# Editing a minibinder against an HNH endonuclease

The target was an HNH endonuclease, or possibly one domain of it.

Target sequence: MQTFLPYRSFVYSARVLDRQRLGKQRVETMQIMTALVEGTGWIHHPVTKMWRGYENSLMSYQYAICGEWVRRGYVDNVCLDKTLALFQSLPRNRRQPQDPHWLGKKKVHSSHRRNLLRKDPEWYGQFNWPEAPSTEPDYFYPQPLEI

The site was mostly helical, with hydrophobic M59, Y63, L80, L84 and F87, polar N56, S57 and S60, and R8, F10 and R95 nearby. The binder had 94 residues and met this surface with strands and loops.

Starting binder: MKKESEAEVEIEADGIKFFITLIFLSQNIFLKVEEPSSGKSSKKLRKAHVPFDREDLDNFGKMSIILNKDDDGNPLSKEKLIEIAKRAIKEVKK

Here is the predicted structure of the unmutated complex.
């Protein structure tokens, strides 16, 4: 389970995902928001922890993911609306726009590109990324900022 | 622009009053449009989602709208929804 971010841009990241990963990402992002808001399901997963306190940014990511799915001609009846309802149920002080501290860091986005190249070298090879495919799953989950 | 998570505006177009909720996200803006219903307000809510980069908010020139496919009886064109969204963003920026 991952929020694939080959780029800092959520829209550009969504646009390069293969159809299968893009489709699954809608559901997984909704599940991450569920864990953050309701405290059920994937609450202990590293991906959930890296978005904690950045629910606005995760909502922005889900919009880009679901938006690309619909732009490609597919249907999204549930994932975007459910994720938005969860987000809007939060207190106002938890809904403010705020970028994750890890967003834009080369290590984060490079590790995601290496993993995508490993998973589907034919599809992701077309984007002229400089990385070699990883030899094993290489998910990097940024740690929360210390106080 | 203010660092609010939501704003609500009223936009009148072609004699019709539209209620618009703007939801400000880190890399885009949601725009939810409530279309008037004759005699009763609980009718089908048209949702339009307008992805803006935050950097484009000052430009107002780059917009796209994502429409749910289950919303097929709408009298609004995509071009009209974009016009309404631009006006709503400009109104909130005042």
């Amino acid at each position: 389970m991952q929020t694939f971010l080959p780029y800092r841009s959520f829209v550009y990241s969504a646009r390069v995902l293969d159809r299968q990963r893009l489709g699954k990402q809608r559901v997984e992002t909704m599940q991450i928001m569920t864990a953050l808001v309701e405290g059920t399901g994937w609450i202990h997963h590293p991906v959930t922890k890296m978005w904690r306190g950045y629910e606005n940014s995760l909502m922005s990511y889900q919009y880009a993911i679901c938006g690309e799915w619909v732009r490609r001609g597919y249907v999204d009846n549930v994932c975007l609306d459910k994720t938005l309802a969860l987000f809007q149920s939060l207190p106002r002080n938890r809904r403010q726009p705020q970028d994750p501290h890890w967003l834009g860091k080369k290590k984060v986005h490079s590790s995601h590109r290496r993993n995508l190249l490993r998973k589907d070298p034919e599809w992701y090879g077309q984007f002229n990324w400089p990385e070699a495919p990883s030899t094993e799953p290489d998910y990097f989950y940024p740690q929360p900022l210390e106080i | 622009m203010k660092k609010e998570s939501e704003a609500e505006v009223e936009i009148e177009a072609d004699g019709i009053k539209f209620f618009i909720t703007l939801i400000f996200l880190s890399q885009n803006i949601f725009l939810k449009v409530e279309e008037p219903s004759s005699g009763k307000s609980s009718k089908k809510l048209r949702k339009a989602h307008v992805p803006f980069d935050r950097e484009d908010l000052d430009n107002f020139g780059k917009m796209s709208i994502i429409l749910n496919k289950d919303d097929d009886g709408n009298p609004l064109s995509k071009e009209k929804l974009i016009e309404i969204a631009k006006r709503a963003i400009k109104e909130v920026k005042k």

All structures and binding effects here were model predictions, and experiments might show otherwise. Each step was compared with the parent sequence, the best design up to that point. Edited positions belong to the binder, and the residues they touched belong to the target.

## Step 1

The edits were E to S at position 4, I to P at 23, K to R at 47 and I to V at 66. E4 had grazed R92, Q96 and P97, and K47 had grazed D81. I23 had rested on L84, and I66 on Y63, G67 and V70.

Predicted binding got much worse, and no reliable pose emerged. Proline lacks a backbone NH and may have disrupted the strand at 23, though no edit was isolated.

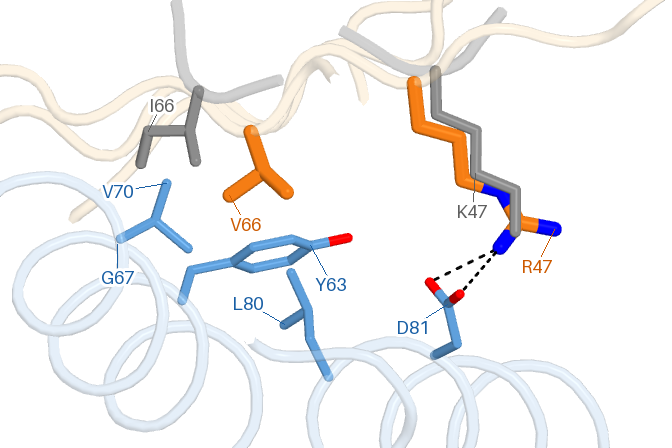
I to V at 66 and K to R at 47 near target Y63, G67, V70, L80 and D81, with old side chains gray, new ones orange and target residues blue. Each close-up shows one of several predicted models, with close polar atoms joined by dashes; the text goes by what most predictions agree on, which may be fewer bonds.

## Step 2

The edit was H to F at position 49. This strand histidine had lain against Y63 and L80, with a backbone hydrogen bond to Y63.

Predicted binding held about steady, and the parent sequence stayed. F49 kept only the packing against Y63, so the greasier ring may have offset the lost contacts.

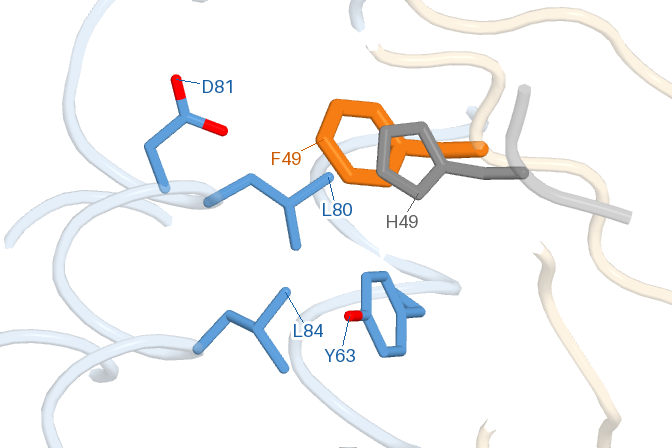
H to F at 49, with target Y63, L80, D81 and L84.

## Step 3

The edit was P to T at position 51, where the proline had leaned on Y63.

This improved predicted affinity and became the parent sequence. T51 still touched Y63, and threonine probably suited the strand better. Binder S5 gained contacts with Q96 and P97, and binder E6 packed against R95, while binder F30 and H49 eased off target L80.

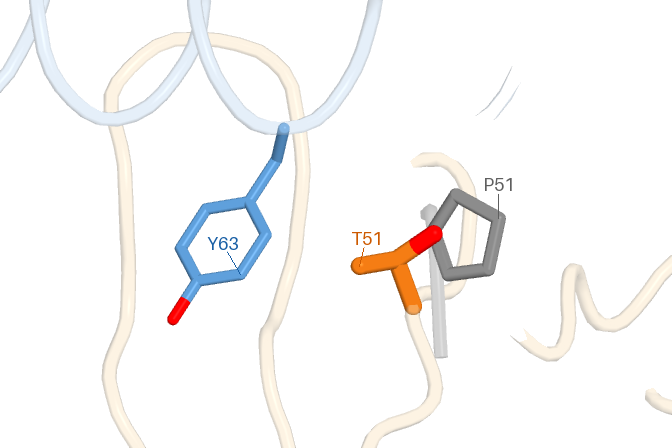
P to T at 51, with target Y63.

## Step 4

The edits were S to V at position 5 and Q to W at 27, both in loops. S5 had hydrogen-bonded to Q96 and touched P97. Q27 had lain against F10, hydrogen-bonding to the backbone of R8 and F10 and, through its own backbone, to S60.

The modelled interaction was badly undermined. V5 met R92, R95 and Q96, while W27 kept only the F10 packing. The lost hydrogen bonds were a plausible cause, but either edit could have contributed.

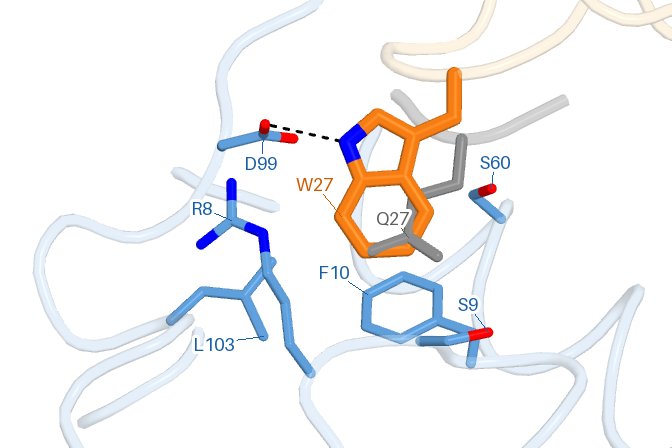
Q to W at 27, with target R8, F10 and S60.

## Step 5

The edits were E to Y at position 6, L to S at 25, Q to Y at 27 and F to I at 30. E6 had formed a salt bridge with R95, and Q27 had held R8, F10 and S60. L25 had nestled among M59, S60, Y63 and F87, and F30 against Y63 and L84.

The variant was predicted to bind less strongly. The pose shifted: Y6 met F87, Q88 and R95, S25 bonded to S60, Y27 reached R8 and L103, and I30 touched S60 and Y63. These contacts apparently could not replace the salt bridge, leucine packing and glutamine bonds.

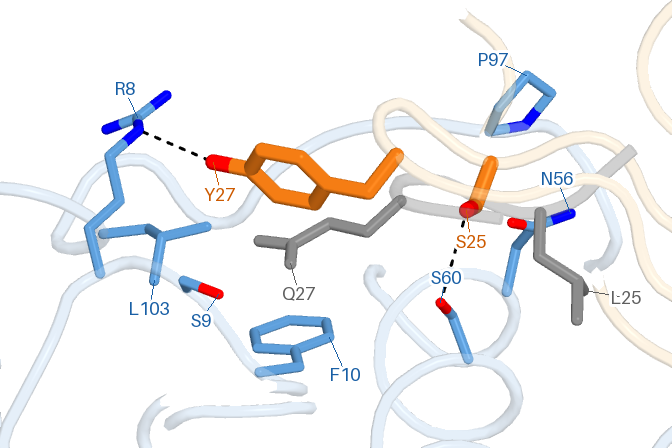
Q to Y at 27 and L to S at 25, with target R8, F10, S60 and L103.

## Step 6

The edits were Q to R at position 27 and H to Y at 49. Q27 had bonded to the R8 and F10 backbone, while H49 had only brushed L80 and D81.

The prediction suggested far poorer binding. Y49 gained contacts with L80, D81 and L84. R27 formed a salt bridge with D99, but lost the bonds to the target backbone and brought positive charge near R8, which may have outweighed the gains.

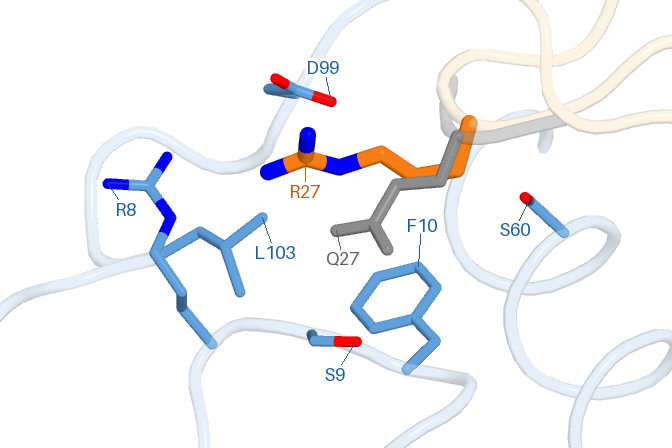
Q to R at 27, with target R8, F10 and D99.

## Step 7

The edit was L to I at position 57, a loop residue with no lasting target contact.

Predicted binding stayed about where it was, as did the parent sequence. I57 likewise stayed clear of the target.

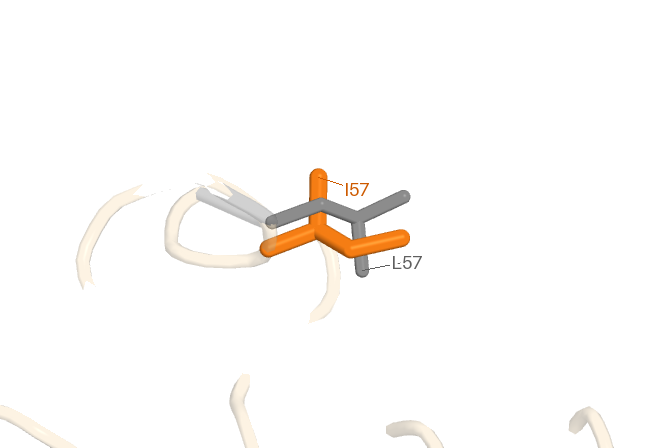
L to I at 57, with no target residue close enough to draw.

## Step 8

The edit was Q to E at position 27, whose amide had bonded to the R8 and F10 backbone.

Predicted binding deteriorated sharply, leaving no trustworthy pose. Glutamate has nearly glutamine's shape but cannot donate a hydrogen bond to a backbone carbonyl. This lone edit suggested that the neutral amide mattered.

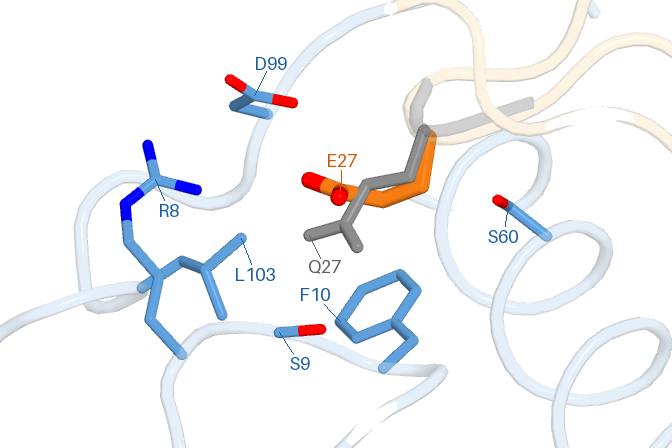
Q to E at 27, with target R8, F10, S60 and D99.

## Step 9

The edits were E to K at position 4, S to P at 5, F to G at 30 and K to L at 80. E4 had paired with R92, S5 had met Q96 and P97, and F30 had covered Y63 and L84. Binder K80, in a helix, had made no lasting contact.

Predicted affinity improved, and this became the parent sequence. P5 settled against R92 and R95, G30 only skimmed Y63, and positions 4 and 80 had no steady partners. Binder E6 bonded to Q88, I23 met L84 and N28 bonded to the S60 backbone. Removing the large ring may have let the sheet seat better, but the credit could not be divided.

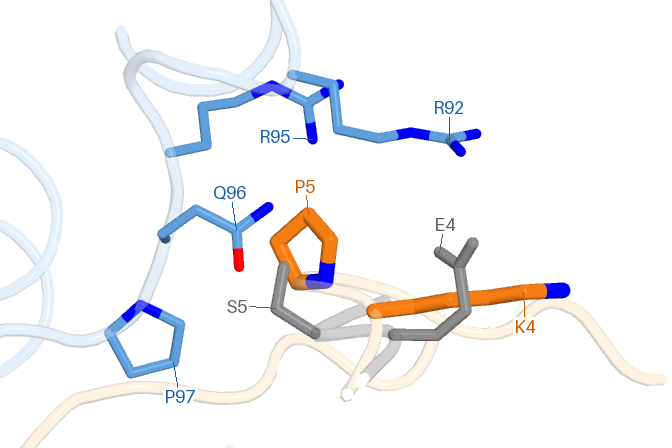
S to P at 5 and E to K at 4, with target R92, R95, Q96 and P97.

## Step 10

The edits were L to V at position 25 and L to R at 31. L25 had sat among M59, S60, Y63 and F87, whereas L31 had hardly reached Y63.

The modelled interaction was severely undermined, with no dependable pose. Valine may have been too short for that patch, or arginine may have disturbed the binder's fold.

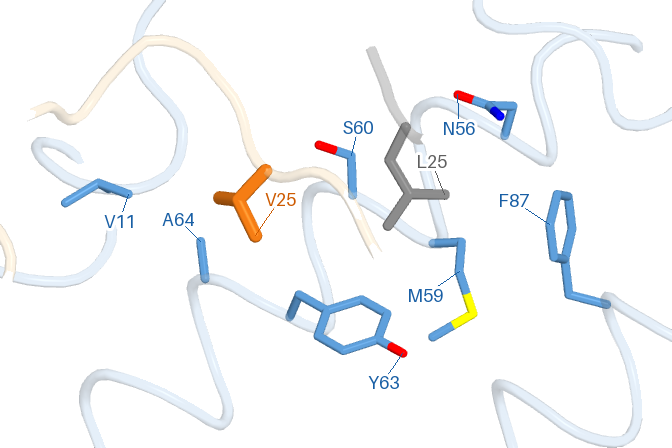
L to V at 25, overlaid on the parent's pose, with target M59, S60, Y63 and F87.

## Step 11

The edit was I to K at position 82, a helix residue without a steady target contact.

The variant was expected to bind about as strongly and was not carried forward. K82 found no partner either.

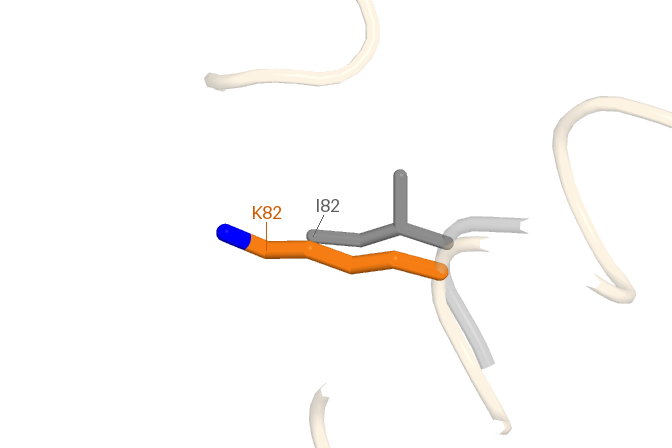
I to K at 82, with no target residue close enough to draw.

## Step 12

The edits were E to Y at position 6, L to A at 31, K to P at 32 and I to V at 65. E6 had paired with R95 and, like K32, bonded to Q88. L31 had skimmed Y63, and I65 had skimmed V70.

The prediction pointed to much poorer binding and gave no convincing pose. Losing the salt bridge and putting proline in a strand were both plausible causes.

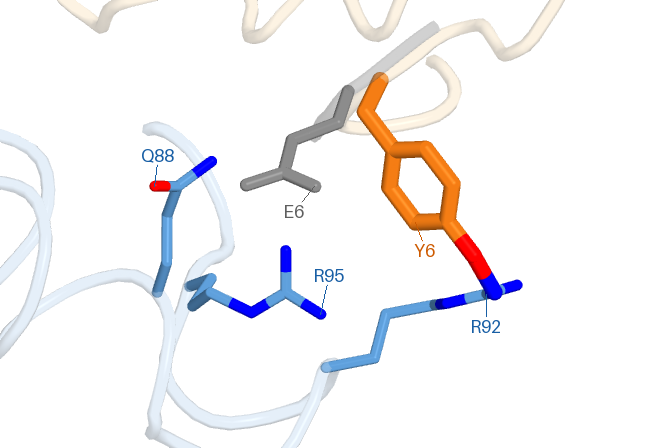
E to Y at 6, with target Q88, R92 and R95.

## Step 13

The edits were H to F at position 49 and D to G at 58. H49 had by now touched L80 and hydrogen-bonded to D81, while D58, in a loop, had no lasting contact.

Predicted binding got better, making this the parent sequence. F49 spread across L80, D81 and L84, and G58 stayed off the target. The same phenylalanine had been neutral in step 2, so either the intervening edits had made room for it or the glycine contributed indirectly.

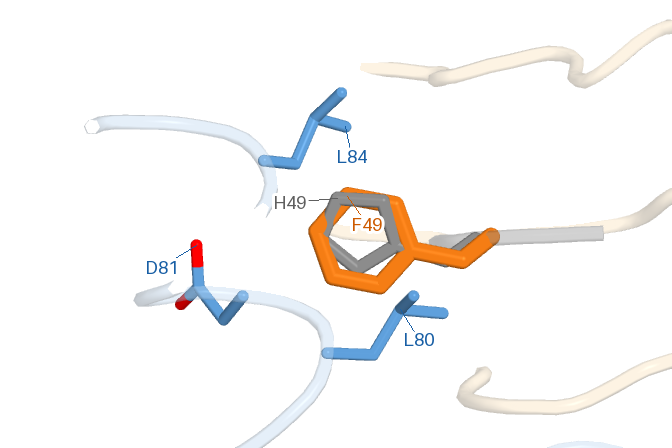
H to F at 49, with target L80, D81 and L84.

## Step 14

The edits were K to R at position 3, L to A at 25, Q to H at 27 and I to L at 66. K3's backbone had bonded to Q96, L25 had filled its hydrophobic patch, and Q27 had gripped the R8 and F10 backbone. I66 had lain across Y63, C66, G67 and L80.

Predicted binding deteriorated. R3 kept its bond, but A25 lost M59 and F87, H27 traded the bonds to the target backbone for one to D99, and L66 lost Y63. Any of these losses might have been responsible.

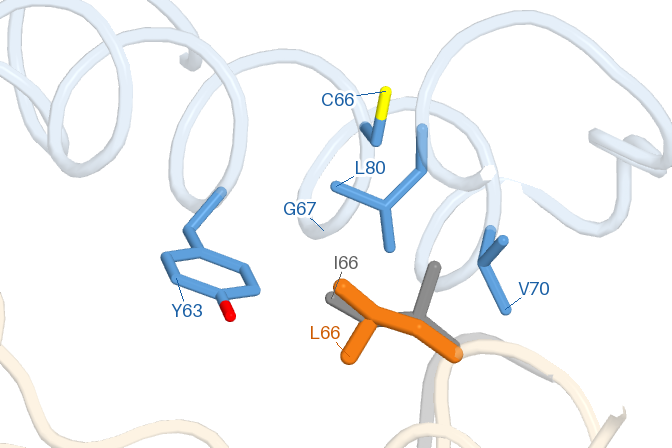
I to L at 66, with target Y63, C66, G67 and L80.

## Step 15

The edits were I to F at position 23 and I to V at 66. I23 had touched L84, and I66 had spanned Y63, C66, G67 and L80.

The pair weakened predicted affinity. F23 added Q88, but the shorter V66 lost Y63. Binder K47 also stopped packing against D81 and binder K69 lost its bond to N77, suggesting a looser fit along that edge.

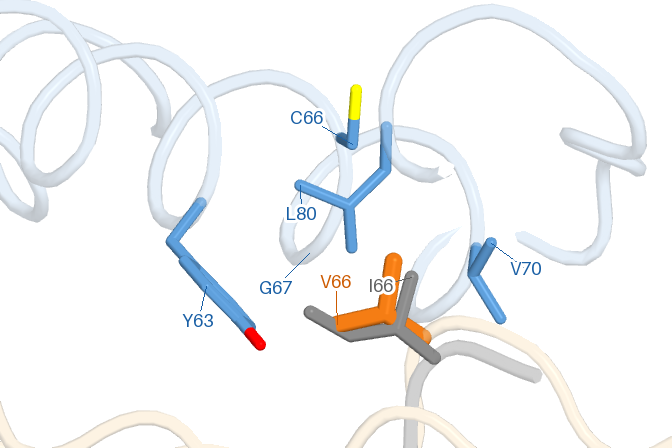
I to V at 66, with target Y63, C66, G67 and L80.

## Step 16

The edits were I to V at position 11 and I to V at 66. Strand residue I11 had no steady contact, while I66 had covered its patch beside Y63.

The modelled interaction was greatly undermined. V66 retained only C66 and L80, and V11 stayed off the target. Thinner packing may have hurt, though the contacts did not explain the size of the drop.

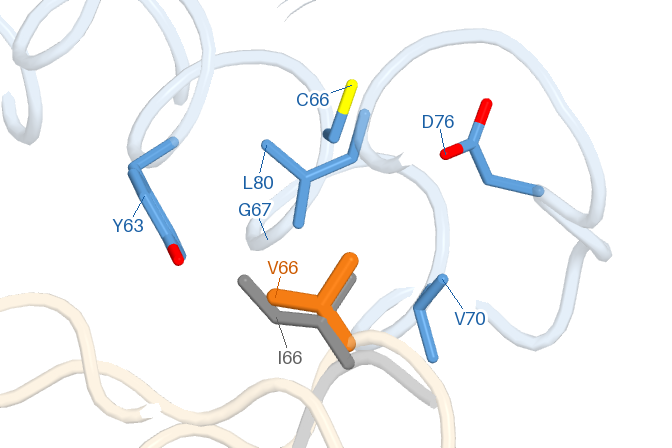
I to V at 66, with target Y63, C66, G67 and L80.

## Step 17

The edits were T to I at position 21 and I to V at 66. T21 had grazed Q88, and I66 had rested on Y63, C66, G67 and L80.

The variant was predicted to bind far less strongly. I21 still only grazed Q88, V66 touched just V70 and L80, and binder K32 and K69 lost their bonds to Q88 and N77. Valine at 66 again looked suspect, although it was never tested alone.

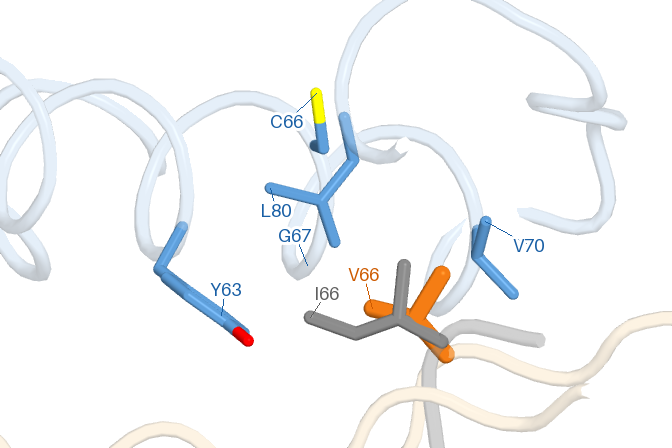
I to V at 66, with target Y63, V70 and L80.

## What the target wants

The best design came from step 13 and carried the edits of steps 3, 9 and 13. It was predicted to bind far better than the start, with a confidently modelled interface.

Final binder: MKKKPEAEVEIEADGIKFFITLIFLSQNIGLKVEEPSSGKSSKKLRKAFVTFDREDLGNFGKMSIILNKDDDGNPLSKELLIEIAKRAIKEVKK

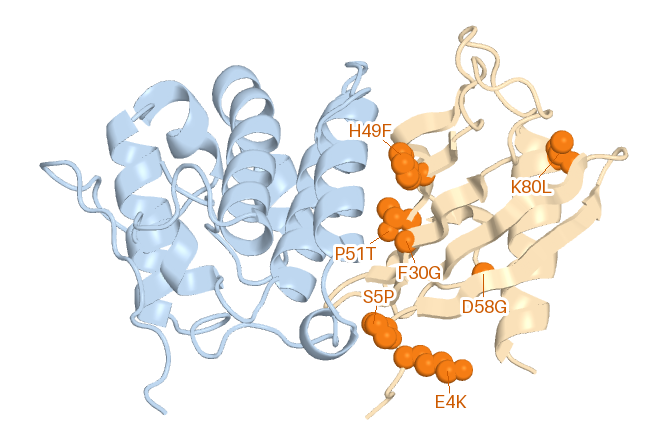
The final complex, with the target pale blue, the binder pale orange and side chains that differ from the start as orange spheres.

The predictions favored glutamine at binder position 27, bonding to the target's R8 and F10 backbone, and threonine over proline at 51, beside Y63. Evidence from combined edits also favored leucine at 25 against M59 and F87, isoleucine at 66 against Y63 and L80, and phenylalanine at 49 over L80 and L84, with glycine at 30. Around these, binder E6 paired with R95, P5 lay against R92 and R95, and S26 and N28 hydrogen-bonded to S57 and S60.

The predictions argued against replacing the amide at 27 and, less directly, against shortening 25 or 66, putting tyrosine at 6, or placing proline in the strands at 23 or 32.